Client: My target is a bacterial two-component response regulator: MNQRAAVIAVVDDDPQVLESLQELLESAGFTPRTFSSGAAFLAVGLSEVDVLITDIGMPDMDGFELQACVEEKHPHISIFLISGRHEKSDRKSSRTEKILRKPFDGHALLESIRRTLATHH

My starting antibody Fv is: VH: QVQLQQSGPRLVRPSQTLSLTCAISGDSISAKYVLSSWIRQSPSRGLEWLGRTVVYPPPENDYAVSVKSRITVNPDTSRNQFTLQLNSVTPEDTALYYCARFQYGTSSSSFTYWGQGTLVTVSS VL: QSALTQPASVSGSPGQSITISCTGTSSDLVLILLLTWYQQHPDKAPKVLLYYANRRASGVSSRFSGSKSGNTASLTISGLQAEDQADYHCSSLLSDGIMVFGGGTKLTVL

Here is the predicted structure of the unmutated complex.
């Protein structure tokens, strides 16, 4: 049995979101790593990451741009996108693996992560 | 006002180890997501990124493929500095060596702070 | 060979606009999205001009602007001045967290 806790990277420019998700993920037995920008994640955060949770509406590099960069070179990282109020209509056209609308259900997020890790997406 | 001060020898013999030190003032080597890096410059190769260390989070070092077998970059948190060790040097390692720090932030994502440079000659 | 390719030299006369290109040798999206431009005068360390390909660093004149298209980023200097004579470098992040510089471009002001 793999004894390493899964590493969940979280990218969001809102420090309160980062803190809330860090606490949620730790309580569930995951190892969270938080980043305030996609550029920081790409530069120092890629090592041994199993899942990426990223906000869509970030300045400079948005969550869709980050997803494209990650999928191009790191297809084994499963990606969850977090949408704000303005992204509610994007859900119909999205081919993204998972989009979560704020405010989101923490238990539903954790179940989605566990399901994804079981499939080794 | 962040400042980087370099020190180390300017002449090194072939097959020896080149060792340089970069002392940081005005910021911590443990600052989040700051890449403490070594870059060298020569007329034939231009600017060449050699490697970096990040202390937090989590600690990690990365090196250019061209030197990966010979290079070590180490932080020294107690002295707020970081070092370069380049083993088995040859005359092709003759270059102007800079330390630099790459920061991610609201005003830039770049090598914003550079040391003064150390011209290192490798010769017999 | 570097993952970023720049022309070796460009030249222009005072008051003109010039453009320096930096082209990724692969289709790696990160190379262009995180591309940074530096200016380097003789005997000085490089100084940042633009980051994220087209965002000016603090204190940089609006005469410097950037654009990106496909796998190419471009630095444009308008109203060229004598003090713009320098070397210009592009830099970015490779996949795997390794950083790279282009070969550099020497700008001569005629």

Where do they meet?

Consultant: The heavy chain (HC) covers the target's R33–F35 strand and A39–V44 helix. The light chain (LC) shares that helix and reaches loop residues D60 and M61 and the helix bearing A68–K73. Binder residues carry HC or LC, target residues have no prefix, and numbering is sequential along each chain. All structures and binding outcomes here are computed, not measured.

Client: HC R52 hydrogen-bonds to the A43 backbone, and HC P58 rests against R33. Before I order HC R52E with HC P58Y, do they hurt binding?

Consultant: Yes, predicted binding suffers badly. No reliable pose emerges, so lost hydrogen bonding or crowding near R33 are only guesses.

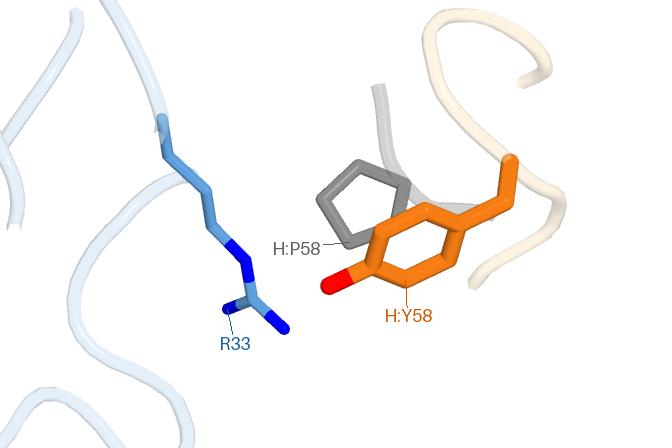
HC P58Y is overlaid on the earlier pose near R33, with the old side chain gray, the new one orange and target residues blue. Dashes in these pictures mark polar contacts in a single prediction; the text counts only contacts that most of the models share.

Client: LC L33 touches M61, while LC G97 grazes L42 and A43. Does a design with LC L33I and LC G97Y hold on more tightly?

Consultant: Seemingly not; its modelled grip loosens sharply, and its placement is uncertain. Tyrosine may not fit where glycine sat, though the differently branched isoleucine could also matter.

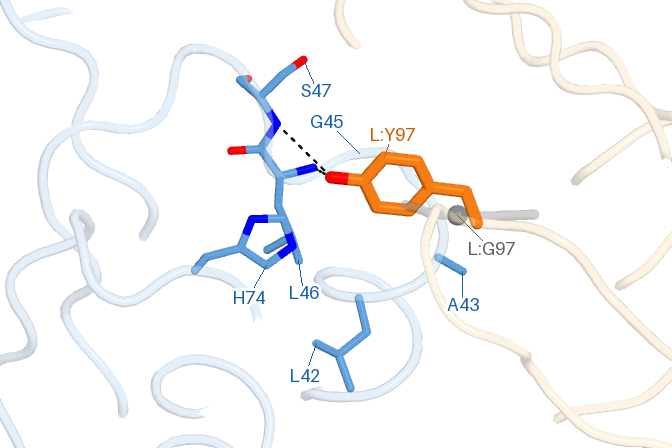
LC G97Y is shown with L42, A43, S47 and H74.

Client: LC L29 lies against A68 and E72, its backbone hydrogen-bonding to E72. Would binding be better or worse after LC L29V with LC G97K?

Consultant: Much worse, by prediction, again without a dependable pose. A long side chain may crowd LC position 97, and valine may fall short of the helix.

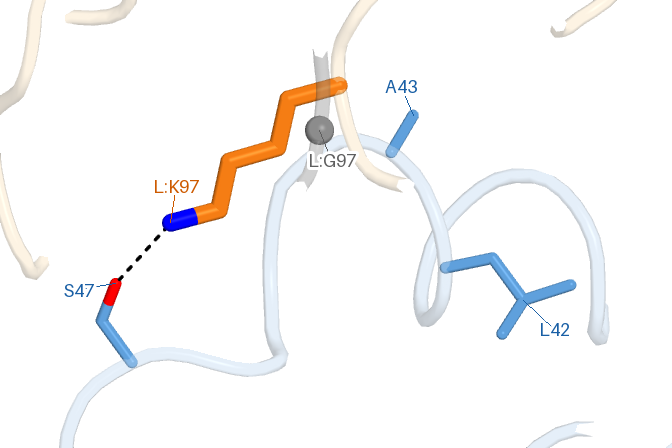
LC G97K is shown with L42, A43 and S47.

Client: LC L93 covers L42 and A43. Before I order LC L93K with LC L29V, does that pair hurt?

Consultant: Yes, predicted binding suffers. The pose changes: LC V29 has no stable contact, while LC K93 forms a salt bridge with E65 and hydrogen bonds to the P59 and D60 backbones. These apparently cannot replace the leucines' nonpolar packing.

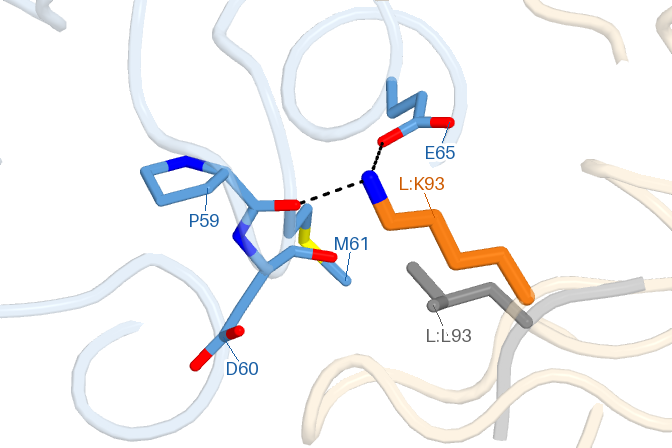
LC L93K is shown with P59, D60, M61 and E65, the old binder overlaid on the new pose.

Client: HC Y33 hydrogen-bonds to the T34 backbone and touches F35, A40 and V44; HC E60 skims V44 and S47. Does HC Y33D with HC E60S grip more tightly?

Consultant: Seemingly not; the predicted grip stays similar. HC D33 hydrogen-bonds to S36, and HC S60 has no lasting contact. New bonds, including ones to P59 and H74, may offset the lost ring packing and LC L29's lost bond to E72. The starting Fv remains the working design.

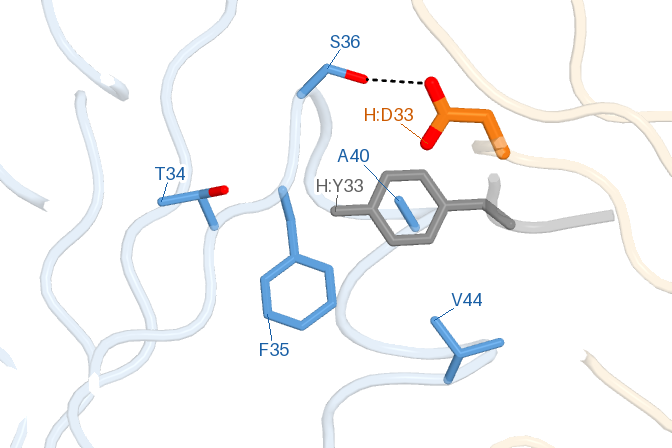
HC Y33D is shown with T34, F35, S36, A40 and V44.

Client: HC Y104 lies across A39, A40 and A43. Better or worse after HC Y104I with HC R52N?

Consultant: Worse, the prediction suggests. HC I104 reaches only A39, and HC N52 loses the bond to A43. Small alanines leave a shallow surface that probably suits a broad ring, but either loss could be responsible.

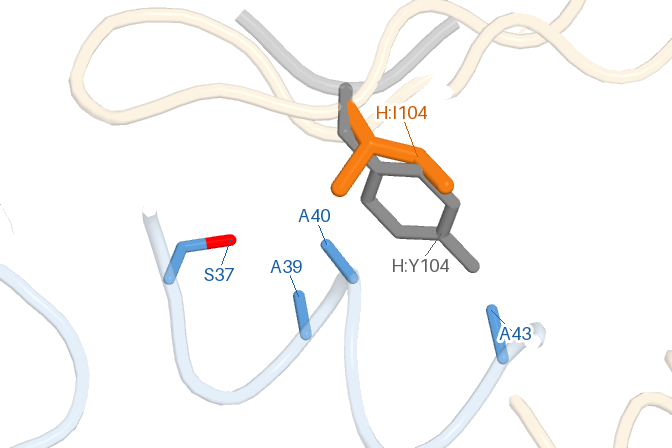
HC Y104I is shown with A39, A40 and A43.

Client: Before I order HC P58S, beside R33, with HC Y104F, over those alanines, do they hurt?

Consultant: No, they are actually predicted to help, and both enter the working design. HC F104 keeps all three alanines, while HC S58 lets go of R33. HC V54 now meets V44, and LC R55 bonds to the P59 backbone. The hydroxyl looks dispensable, and removing proline may let CDR-H2 settle differently, but neither swap is isolated.

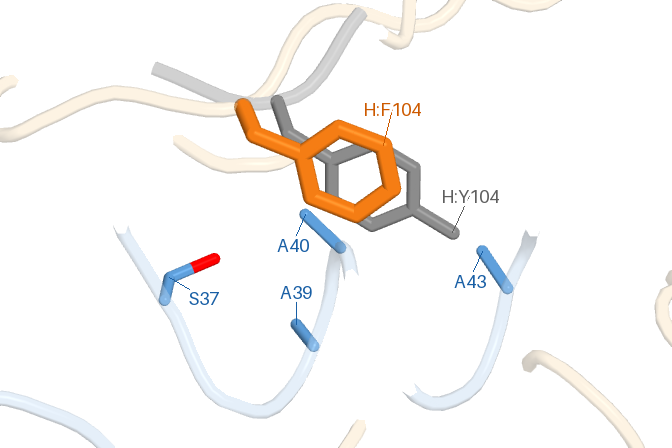
HC Y104F is shown with A39, A40 and A43.

Client: HC Y33 now touches T34, F35 and A40, and HC E60 still skims V44 and S47. Does HC Y33L with HC E60N hold more tightly?

Consultant: Seemingly not; the modelled grip is similar, so neither is kept. HC L33 retains only F35, and HC N60 has no steady partner. HC Y56 gains hydrogen bonds to T34 and HC P57 meets R33, which may compensate.

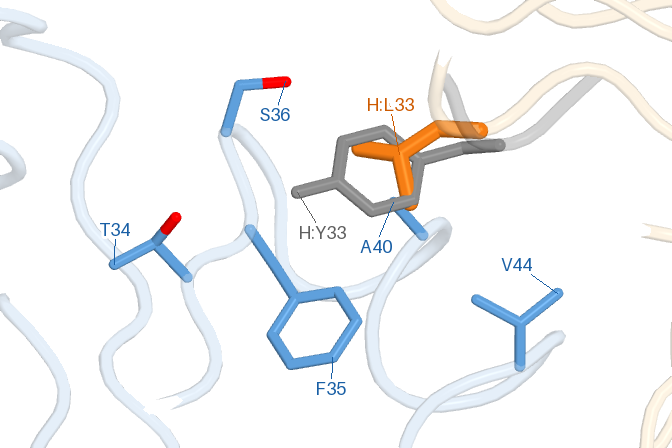
HC Y33L is shown with T34, F35 and A40.

Client: Neither HC S107 nor LC S95 touches the target consistently. Better or worse after HC S107G with LC S95D?

Consultant: Better, by prediction, and both join the working design. LC D95 rests against K73, plausibly helped by their opposite charges. HC G107 makes no stable contact but could alter CDR-H3's shape, so the credit is uncertain. HC Y56 also bonds to T34 and HC Y33 reaches S36, while LC R55 loses its P59 bond.

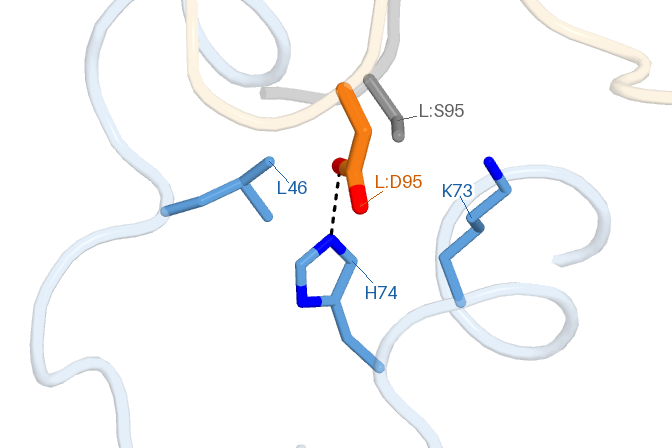
LC S95D is shown with L46, K73 and H74.

Client: HC Y56 has those T34 bonds, and LC D28 forms a salt bridge with K73 despite sitting near acidic E72. Before I order HC Y56L with LC D28N, do they hurt?

Consultant: Yes, computed binding suffers. HC L56 loses T34, nearby packing on the strand thins, and LC N28 only brushes E72 and K73. Any relief from repulsion seems outweighed by the lost polar contacts.

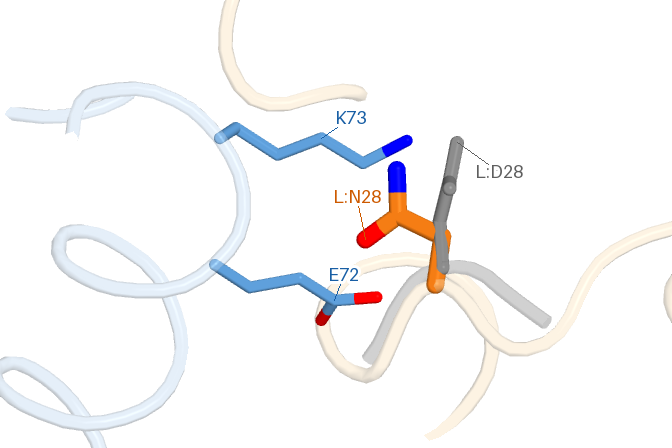
LC D28N is shown with E72 and K73.

Client: HC P57 nestles against R33, F35 and V44, and LC G97 grazes A43. Does HC P57N with LC G97T hold more tightly?

Consultant: Seemingly not; the predicted grip loosens greatly. HC N57 hardly reaches T34 and F35, while LC T97 still grazes A43. HC Y56 loses its T34 bonds and LC D28 its K73 packing, although LC D96 gains a bond to H74. Proline may both supply nonpolar surface and brace its loop.

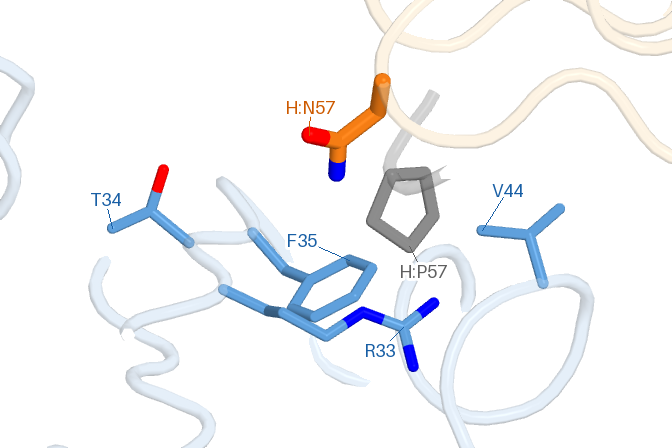
HC P57N is shown with R33, T34, F35 and V44.

Client: HC F104 covers the alanines, and LC R55 forms a salt bridge with D60. Better or worse after HC F104Y with LC R55S?

Consultant: Far worse in the model. HC Y104 covers the same alanines, but LC S55 scarcely reaches D60, and LC Y52 slips off M61. The lost salt bridge is the likelier cause, though the restored hydroxyl may contribute.

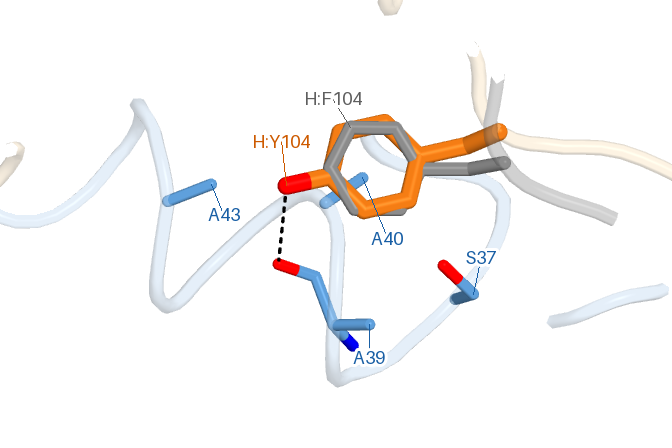
HC F104Y is shown with A39, A40 and A43.

Client: LC Y52 leans on D60 and M61, while LC D96 brushes H74. Before I order LC Y52E with LC D96R, do they hurt?

Consultant: Yes, binding is expected to suffer. LC E52 bonds to the M61 backbone but puts negative charge beside D60. LC R96 only skims A43, and HC R52 loses its bond there. Repulsion and lost ring packing are plausible causes.

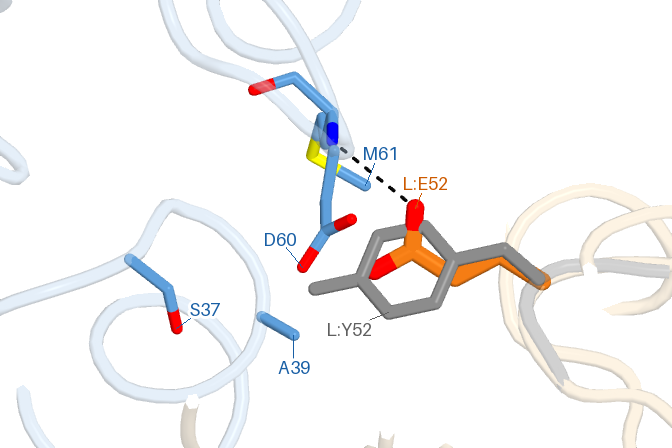
LC Y52E is shown with D60 and M61.

Client: HC Y33 now spans T34, F35, S36 and A40, with LC G97 still grazing A43. Does HC Y33D with LC G97T hold more tightly?

Consultant: Seemingly not; the predicted grip stays similar, and the working design stands. HC D33 bonds to S36 and touches A40, while new bonds from HC K32 to T34 and LC Y51 to D60 may compensate for the ring. LC T97 just brushes A43. Its tolerance here points to HC P57N as the likelier problem in the earlier pairing.

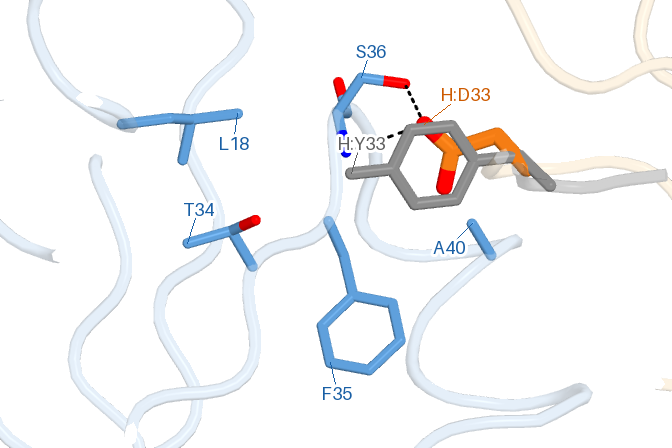
HC Y33D is shown with T34, F35, S36 and A40.

Client: Which design comes out best overall?

Consultant: The one carrying HC P58S, HC Y104F, HC S107G and LC S95D. It is predicted to bind far better than the start, with a confidently modelled interface: VH: QVQLQQSGPRLVRPSQTLSLTCAISGDSISAKYVLSSWIRQSPSRGLEWLGRTVVYPSPENDYAVSVKSRITVNPDTSRNQFTLQLNSVTPEDTALYYCARFQFGTGSSSFTYWGQGTLVTVSS VL: QSALTQPASVSGSPGQSITISCTGTSSDLVLILLLTWYQQHPDKAPKVLLYYANRRASGVSSRFSGSKSGNTASLTISGLQAEDQADYHCSSLLDDGIMVFGGGTKLTVL

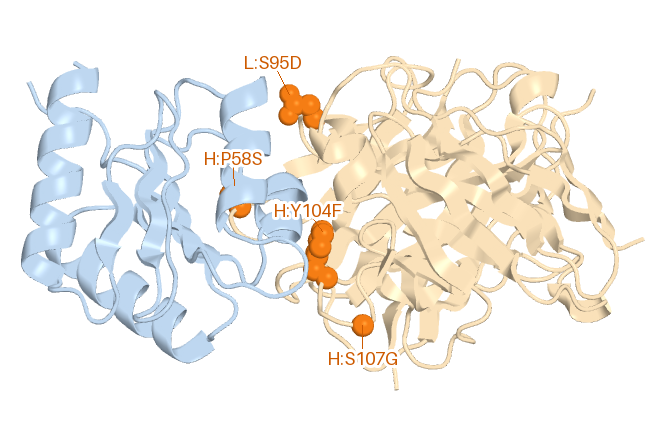
The final complex shows the target in pale blue and the binder in pale orange, with side chains changed from the start as orange spheres.

Client: So what does this target want from a binder?

Consultant: The predictions favor a nonpolar center: an aromatic ring at HC 104 over the alanines, with leucines at LC 93 against L42 and A43, LC 29 against A68, and LC 33 and 34 against M61. Around it they favor HC Y56 and HC P57 along the strand, HC R52 bonding to A43, LC Y52 and LC R55 at D60, and aspartates at LC 28 and 95 near K73. HC 33 and HC 60 appear more forgiving.

Because the swaps come in pairs, these preferences are inferences. They argue against large side chains at LC 97, charge at LC 93, an acid facing D60, and shortening the residues that reach T34, A43 or D60.